# Antibody Fv variants against a DUF1858 domain-containing protein

The target was a DUF1858 domain-containing protein from Fervidobacteriaceae.

Target sequence: MSGNVYINENTSFEKIAEYFPYLIQPLLEKGIKVIVCGDVKWGTIGEEIEKMGLKKEDILKELNEIAQKNGGPVRSLKLDL

Starting Fv, numbered sequentially along each chain: VH: QVQLQESGPGLVKPSETLSLTCTVSGFSISDDHWHWVRQAPGKGLEWLGVIFDDGDESYNTPFTSRLTISVDTSKNQFSLKLSSVTAADTAVYYCARSRVGGIDHWGQGTLVTVSS VL: EIVLTQSPDFQSVTPKEKVTITCRASQSVYLLVHWYQQKPDQSPKLLIKHNYSLDSGIPSRFSGSGSGTDFTLTINSLEAEDAATYYCQQAVNYPYTFGQGTKLEIK

Every structure and every effect on binding described here came from computation rather than experiment.

## Heavy-chain D56E and R99Q, light-chain L31I and N93V

Together, these four changes were predicted to be deleterious. In the starting design, heavy-chain Asp56 hydrogen-bonded to target Ser76 and heavy-chain Arg99 formed a salt bridge with target Glu14, while the two light-chain residues only grazed the target. The variant could not be placed reliably, and no single change could be blamed. The starting design remained the current lead.

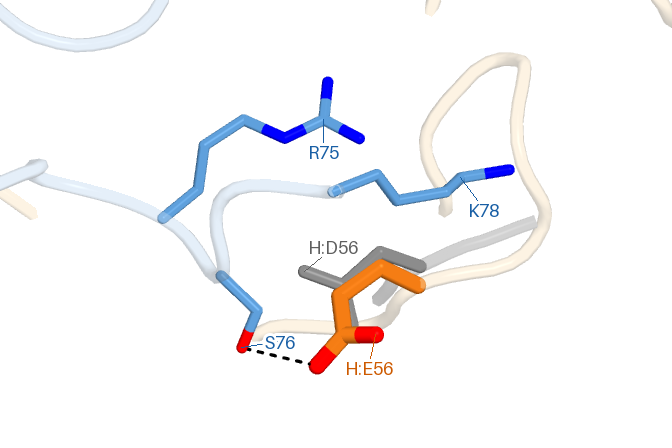
Heavy-chain D56E, with the old side chain in gray, the new one in orange, and target Arg75, Ser76 and Lys78 in blue. Dashes in these pictures mark polar contacts in a single prediction; the description keeps to bonds found in a majority of the models.

## Heavy-chain V100I, light-chain L31I, S53T and N93R

This combination was predicted to be beneficial and became the current lead. Heavy-chain Ile100 kept the valine's packing against target Ala17 and Val40. Light-chain Ile31 packed against target Gln25 and hydrogen-bonded to it through its own backbone, where leucine had made only marginal contact. Light-chain Thr53 and Arg93 made little or no contact, and light-chain Lys49 lost its packing against target Gly38. The closer fit at Gln25 may have helped, but no change was tested alone.

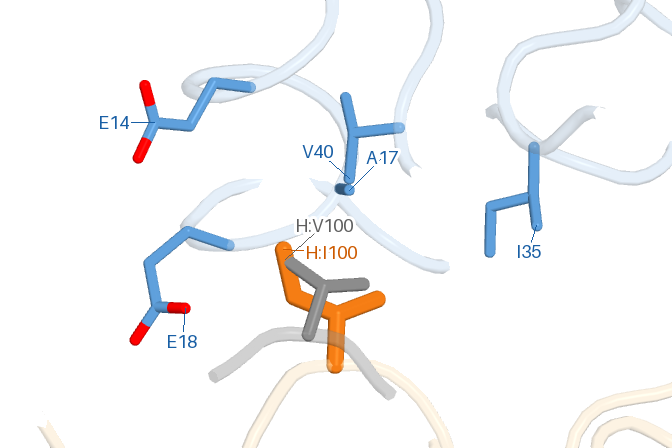
Heavy-chain V100I with target Glu14, Ala17, Glu18, Ile35 and Val40.

## Heavy-chain D56T

The CDR-H2 change D56T was predicted to be neutral and was not kept. Aspartate had hydrogen-bonded to target Ser76, whereas threonine only brushed that loop. Elsewhere, heavy-chain Ile100 gained packing against target Glu18. The Ser76 bonds therefore appeared dispensable.

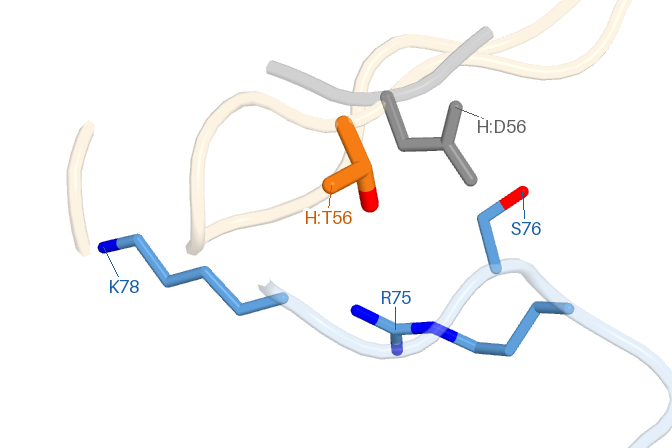
Heavy-chain D56T with target Arg75, Ser76 and Lys78.

## Light-chain L32R

A strongly deleterious effect was predicted for L32R in CDR-L1, and it was discarded. Leucine had rested against Pro21 in a target helix, but with arginine no dependable binding mode emerged. A long, charged side chain probably fitted this nonpolar contact poorly.

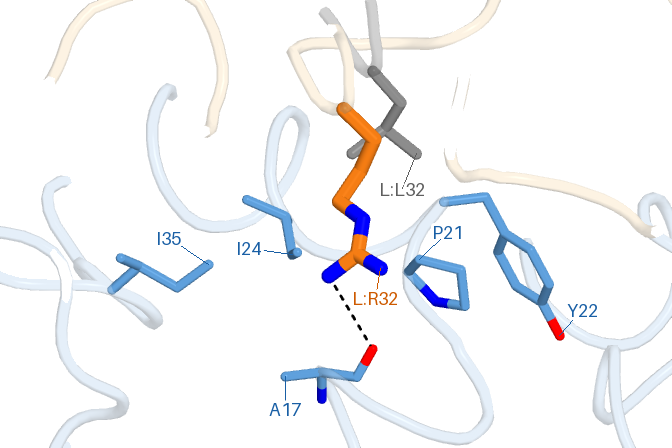
Light-chain L32R with target Ala17, Pro21, Tyr22, Ile24 and Ile35.

## Heavy-chain H33D

H33D, in CDR-H1, was predicted to be strongly deleterious and was dropped. Histidine had both hydrogen-bonded to and packed against target Glu18, and the variant's position on the target was uncertain. Aspartate would set one carboxylate beside another, making repulsion a likely cause.

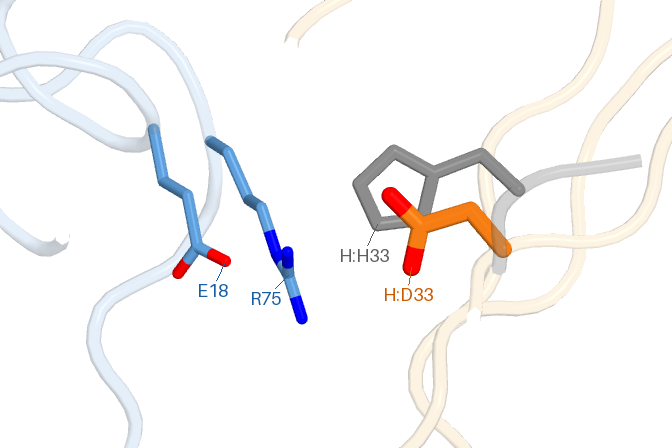
Heavy-chain H33D with target Glu18 and Arg75.

## Light-chain Y30V

The prediction for Y30V in CDR-L1 was deleterious, so tyrosine stayed. It had packed against target Tyr22 and Gln25 and hydrogen-bonded to target Asn70. Valine kept only the Gln25 contact, presumably because it lacked both the ring's reach and its hydroxyl group.

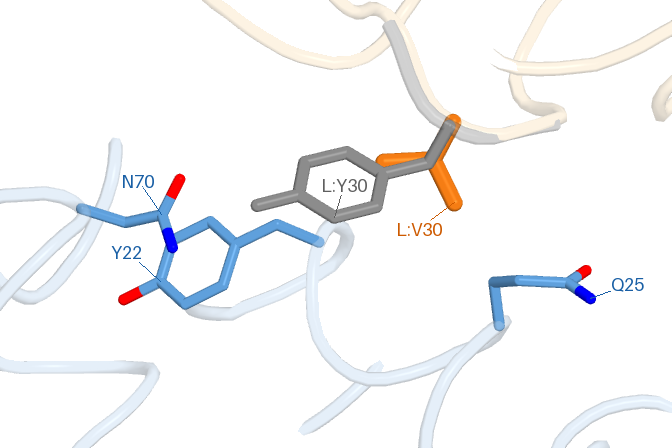
Light-chain Y30V with target Tyr22, Gln25 and Asn70.

## Light-chain R93E

Reversing a CDR-L3 charge with R93E was predicted to be strongly deleterious, and the current lead stood. No reliable complex was obtained, although arginine had only skimmed target Asn70 and Val74. Such slight contacts did not explain the size of the effect, though negative charge may have been unfavorable here.

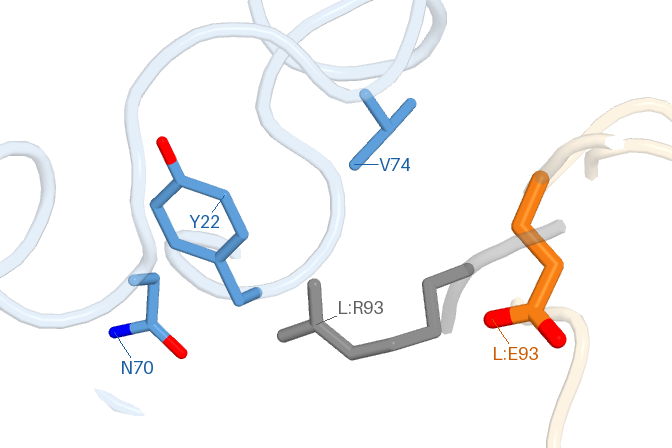
Light-chain R93E with target Tyr22, Asn70 and Val74.

## Heavy-chain F52Y

F52Y in CDR-H2 was predicted to be strongly deleterious and was rejected. Phenylalanine had lain against target Arg75, whereas the tyrosine variant could not be positioned with confidence. Because the two differ only by a hydroxyl, the site may have lacked room or a polar partner at the ring's tip.

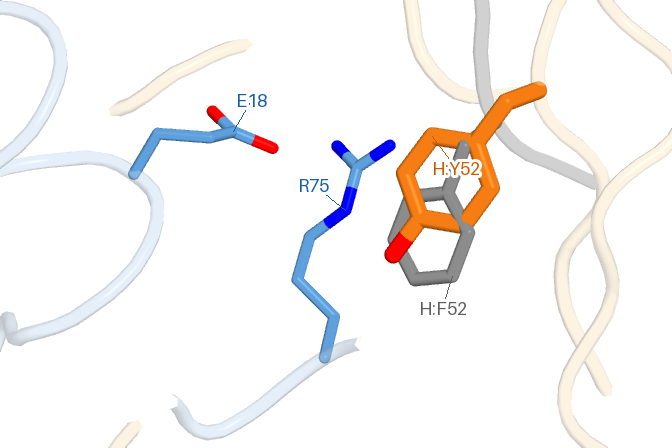
Heavy-chain F52Y, overlaid on the earlier design's pose, with target Glu18 and Arg75.

## Light-chain K49L

The framework change K49L was predicted to be beneficial and was carried forward. Lysine had lightly touched target Gly38, and leucine did the same at target Ile35. Meanwhile, heavy-chain Asp53 lost its salt bridge to target Arg75, heavy-chain Asp56 a hydrogen bond to target Ser76, and heavy-chain Ile100 its packing against target Ala17. The contacts did not account for the gain, although removing a charge near nonpolar Ile35 may have helped.

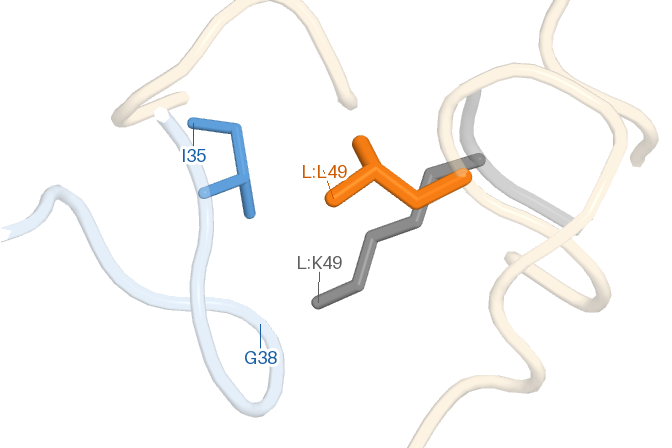
Light-chain K49L with target Ile35 and Gly38.

## Light-chain Y30Q

Y30Q was predicted to be deleterious and was not adopted. Glutamine preserved the packing against target Tyr22 and Gln25 but lost the hydrogen bond to target Asn70. Valine had lost it too, suggesting that this bond, or the aromatic ring that positioned it, mattered.

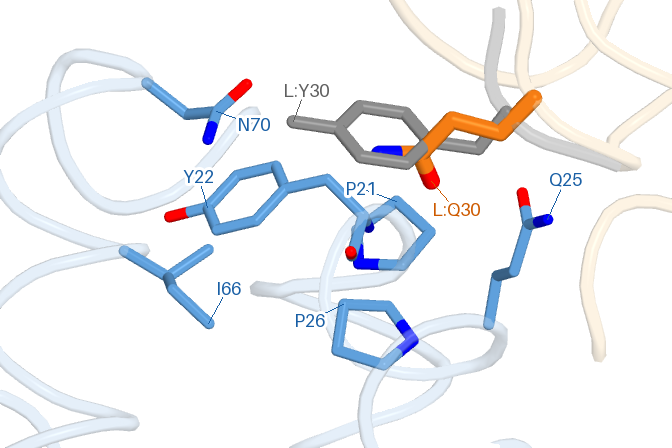
Light-chain Y30Q with target residues including Tyr22, Gln25 and Asn70.

## Light-chain V92L

A beneficial effect was predicted for V92L in CDR-L3, and this variant became the current lead. Valine had made only glancing contact with target Pro21, Tyr22 and Val74, while the longer leucine packed against Tyr22. Neighboring light-chain Arg93 gained a hydrogen bond to target Asn70, and heavy-chain Asp53 no longer sat close to the like-charged target Glu18. The added hydrophobic contact and these adjustments plausibly both contributed.

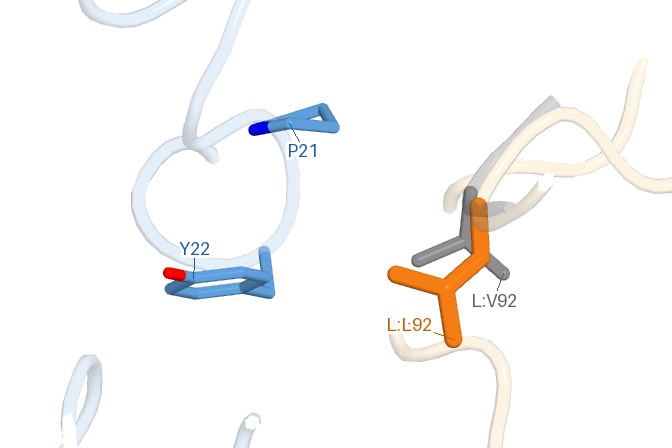
Light-chain V92L with target Pro21 and Tyr22.

## Heavy-chain F52S and I100P, light-chain L92G and Y94T

This set was predicted to be strongly deleterious and was discarded. It replaced three packing residues: heavy-chain Phe52 at target Arg75, heavy-chain Ile100 at target Ile35 and Val40, and light-chain Leu92 at target Tyr22. Light-chain Tyr94 had been peripheral in the current lead. The variant yielded no trustworthy complex, possibly because so much nonpolar surface was lost, but the individual effects could not be separated.

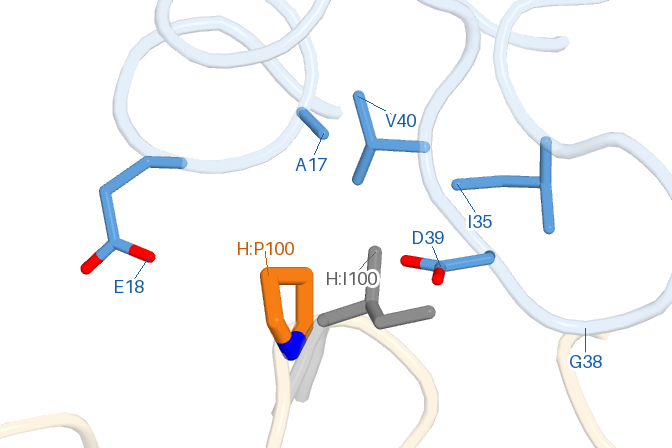
Heavy-chain I100P, overlaid on the earlier design's pose, with target residues including Ile35 and Val40.

## Heavy-chain H33N, D56P and I103L, light-chain Y30Q

These changes were jointly predicted to be deleterious, and none was kept. In the heavy chain, Asn33 retained histidine's hydrogen bond to target Glu18 but not its packing, Pro56 packed against target Ser76 where aspartate had only grazed it, and position 103 still made no stable contact. Heavy-chain Asp54 gained a hydrogen bond to target Tyr19. Light-chain Gln30 again lost contact with target Asn70 and, given its earlier result alone, probably contributed to the decline.

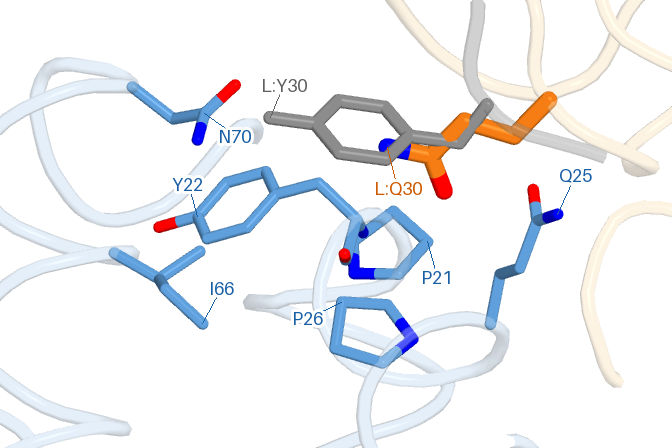
Light-chain Y30Q with target residues including Pro21, Tyr22, Gln25 and Asn70.

## Light-chain L49F

The predicted effect of L49F was neutral, so leucine was retained. Phenylalanine packed against target Ile35 and Gly38, where leucine had scarcely reached Ile35, but light-chain Ile31 lost its backbone hydrogen bond to target Gln25. The gain and the loss may have offset each other.

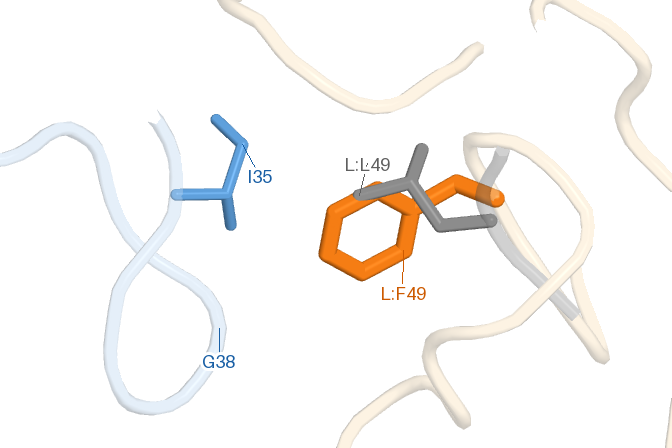
Light-chain L49F with target Ile35 and Gly38.

## Heavy-chain R99Y

In CDR-H3, R99Y was predicted to be neutral and was not carried forward. Arginine's salt bridge, by then with target Asp39, gave way to tyrosine packing against Asp39 and hydrogen-bonding to the backbone of target Val40. The two ways of engaging this loop appeared roughly equivalent.

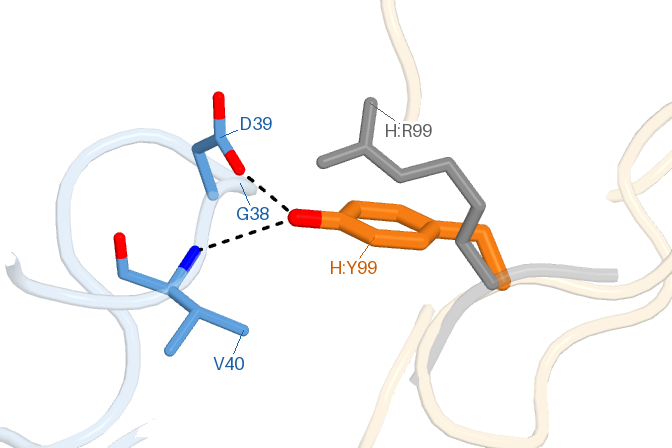
Heavy-chain R99Y with target Gly38, Asp39 and Val40.

## Final design and target preferences

The best design combined heavy-chain V100I with light-chain L31I, K49L, S53T, V92L and N93R. Its interface was modelled with confidence, and it was predicted to bind far better than the starting Fv.

Final sequence: VH: QVQLQESGPGLVKPSETLSLTCTVSGFSISDDHWHWVRQAPGKGLEWLGVIFDDGDESYNTPFTSRLTISVDTSKNQFSLKLSSVTAADTAVYYCARSRIGGIDHWGQGTLVTVSS VL: EIVLTQSPDFQSVTPKEKVTITCRASQSVYILVHWYQQKPDQSPKLLILHNYTLDSGIPSRFSGSGSGTDFTLTINSLEAEDAATYYCQQALRYPYTFGQGTKLEIK

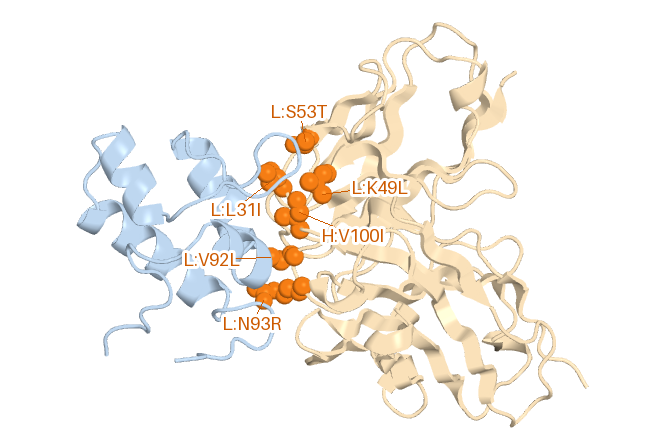
The final complex, with the target in pale blue, the binder in pale orange and side chains that differ from the start as orange spheres.

Against the target's helices, the predictions favored light-chain leucines at 32 and 92, covering target Pro21 and Tyr22, and light-chain Tyr30, spanning target Tyr22, Gln25 and Asn70. Light-chain Ile31 and Arg93 added hydrogen bonds to target Gln25 and Asn70, while heavy-chain His33 engaged target Glu18.

At the target's loops, the favored design held Arg75 with heavy-chain Phe52 and Asp54, and met nonpolar Ile35 and Val40 with heavy-chain Ile100, joined at Ile35 by light-chain His50. A hydrophobic residue was preferred to lysine at light-chain 49. Heavy-chain 56 tolerated threonine, and heavy-chain 99 tolerated tyrosine.

The predictions disfavored acidic residues at heavy-chain 33 and light-chain 93, arginine at light-chain 32, an added hydroxyl on heavy-chain Phe52, smaller replacements for light-chain Tyr30, and the removal of several packing side chains at once.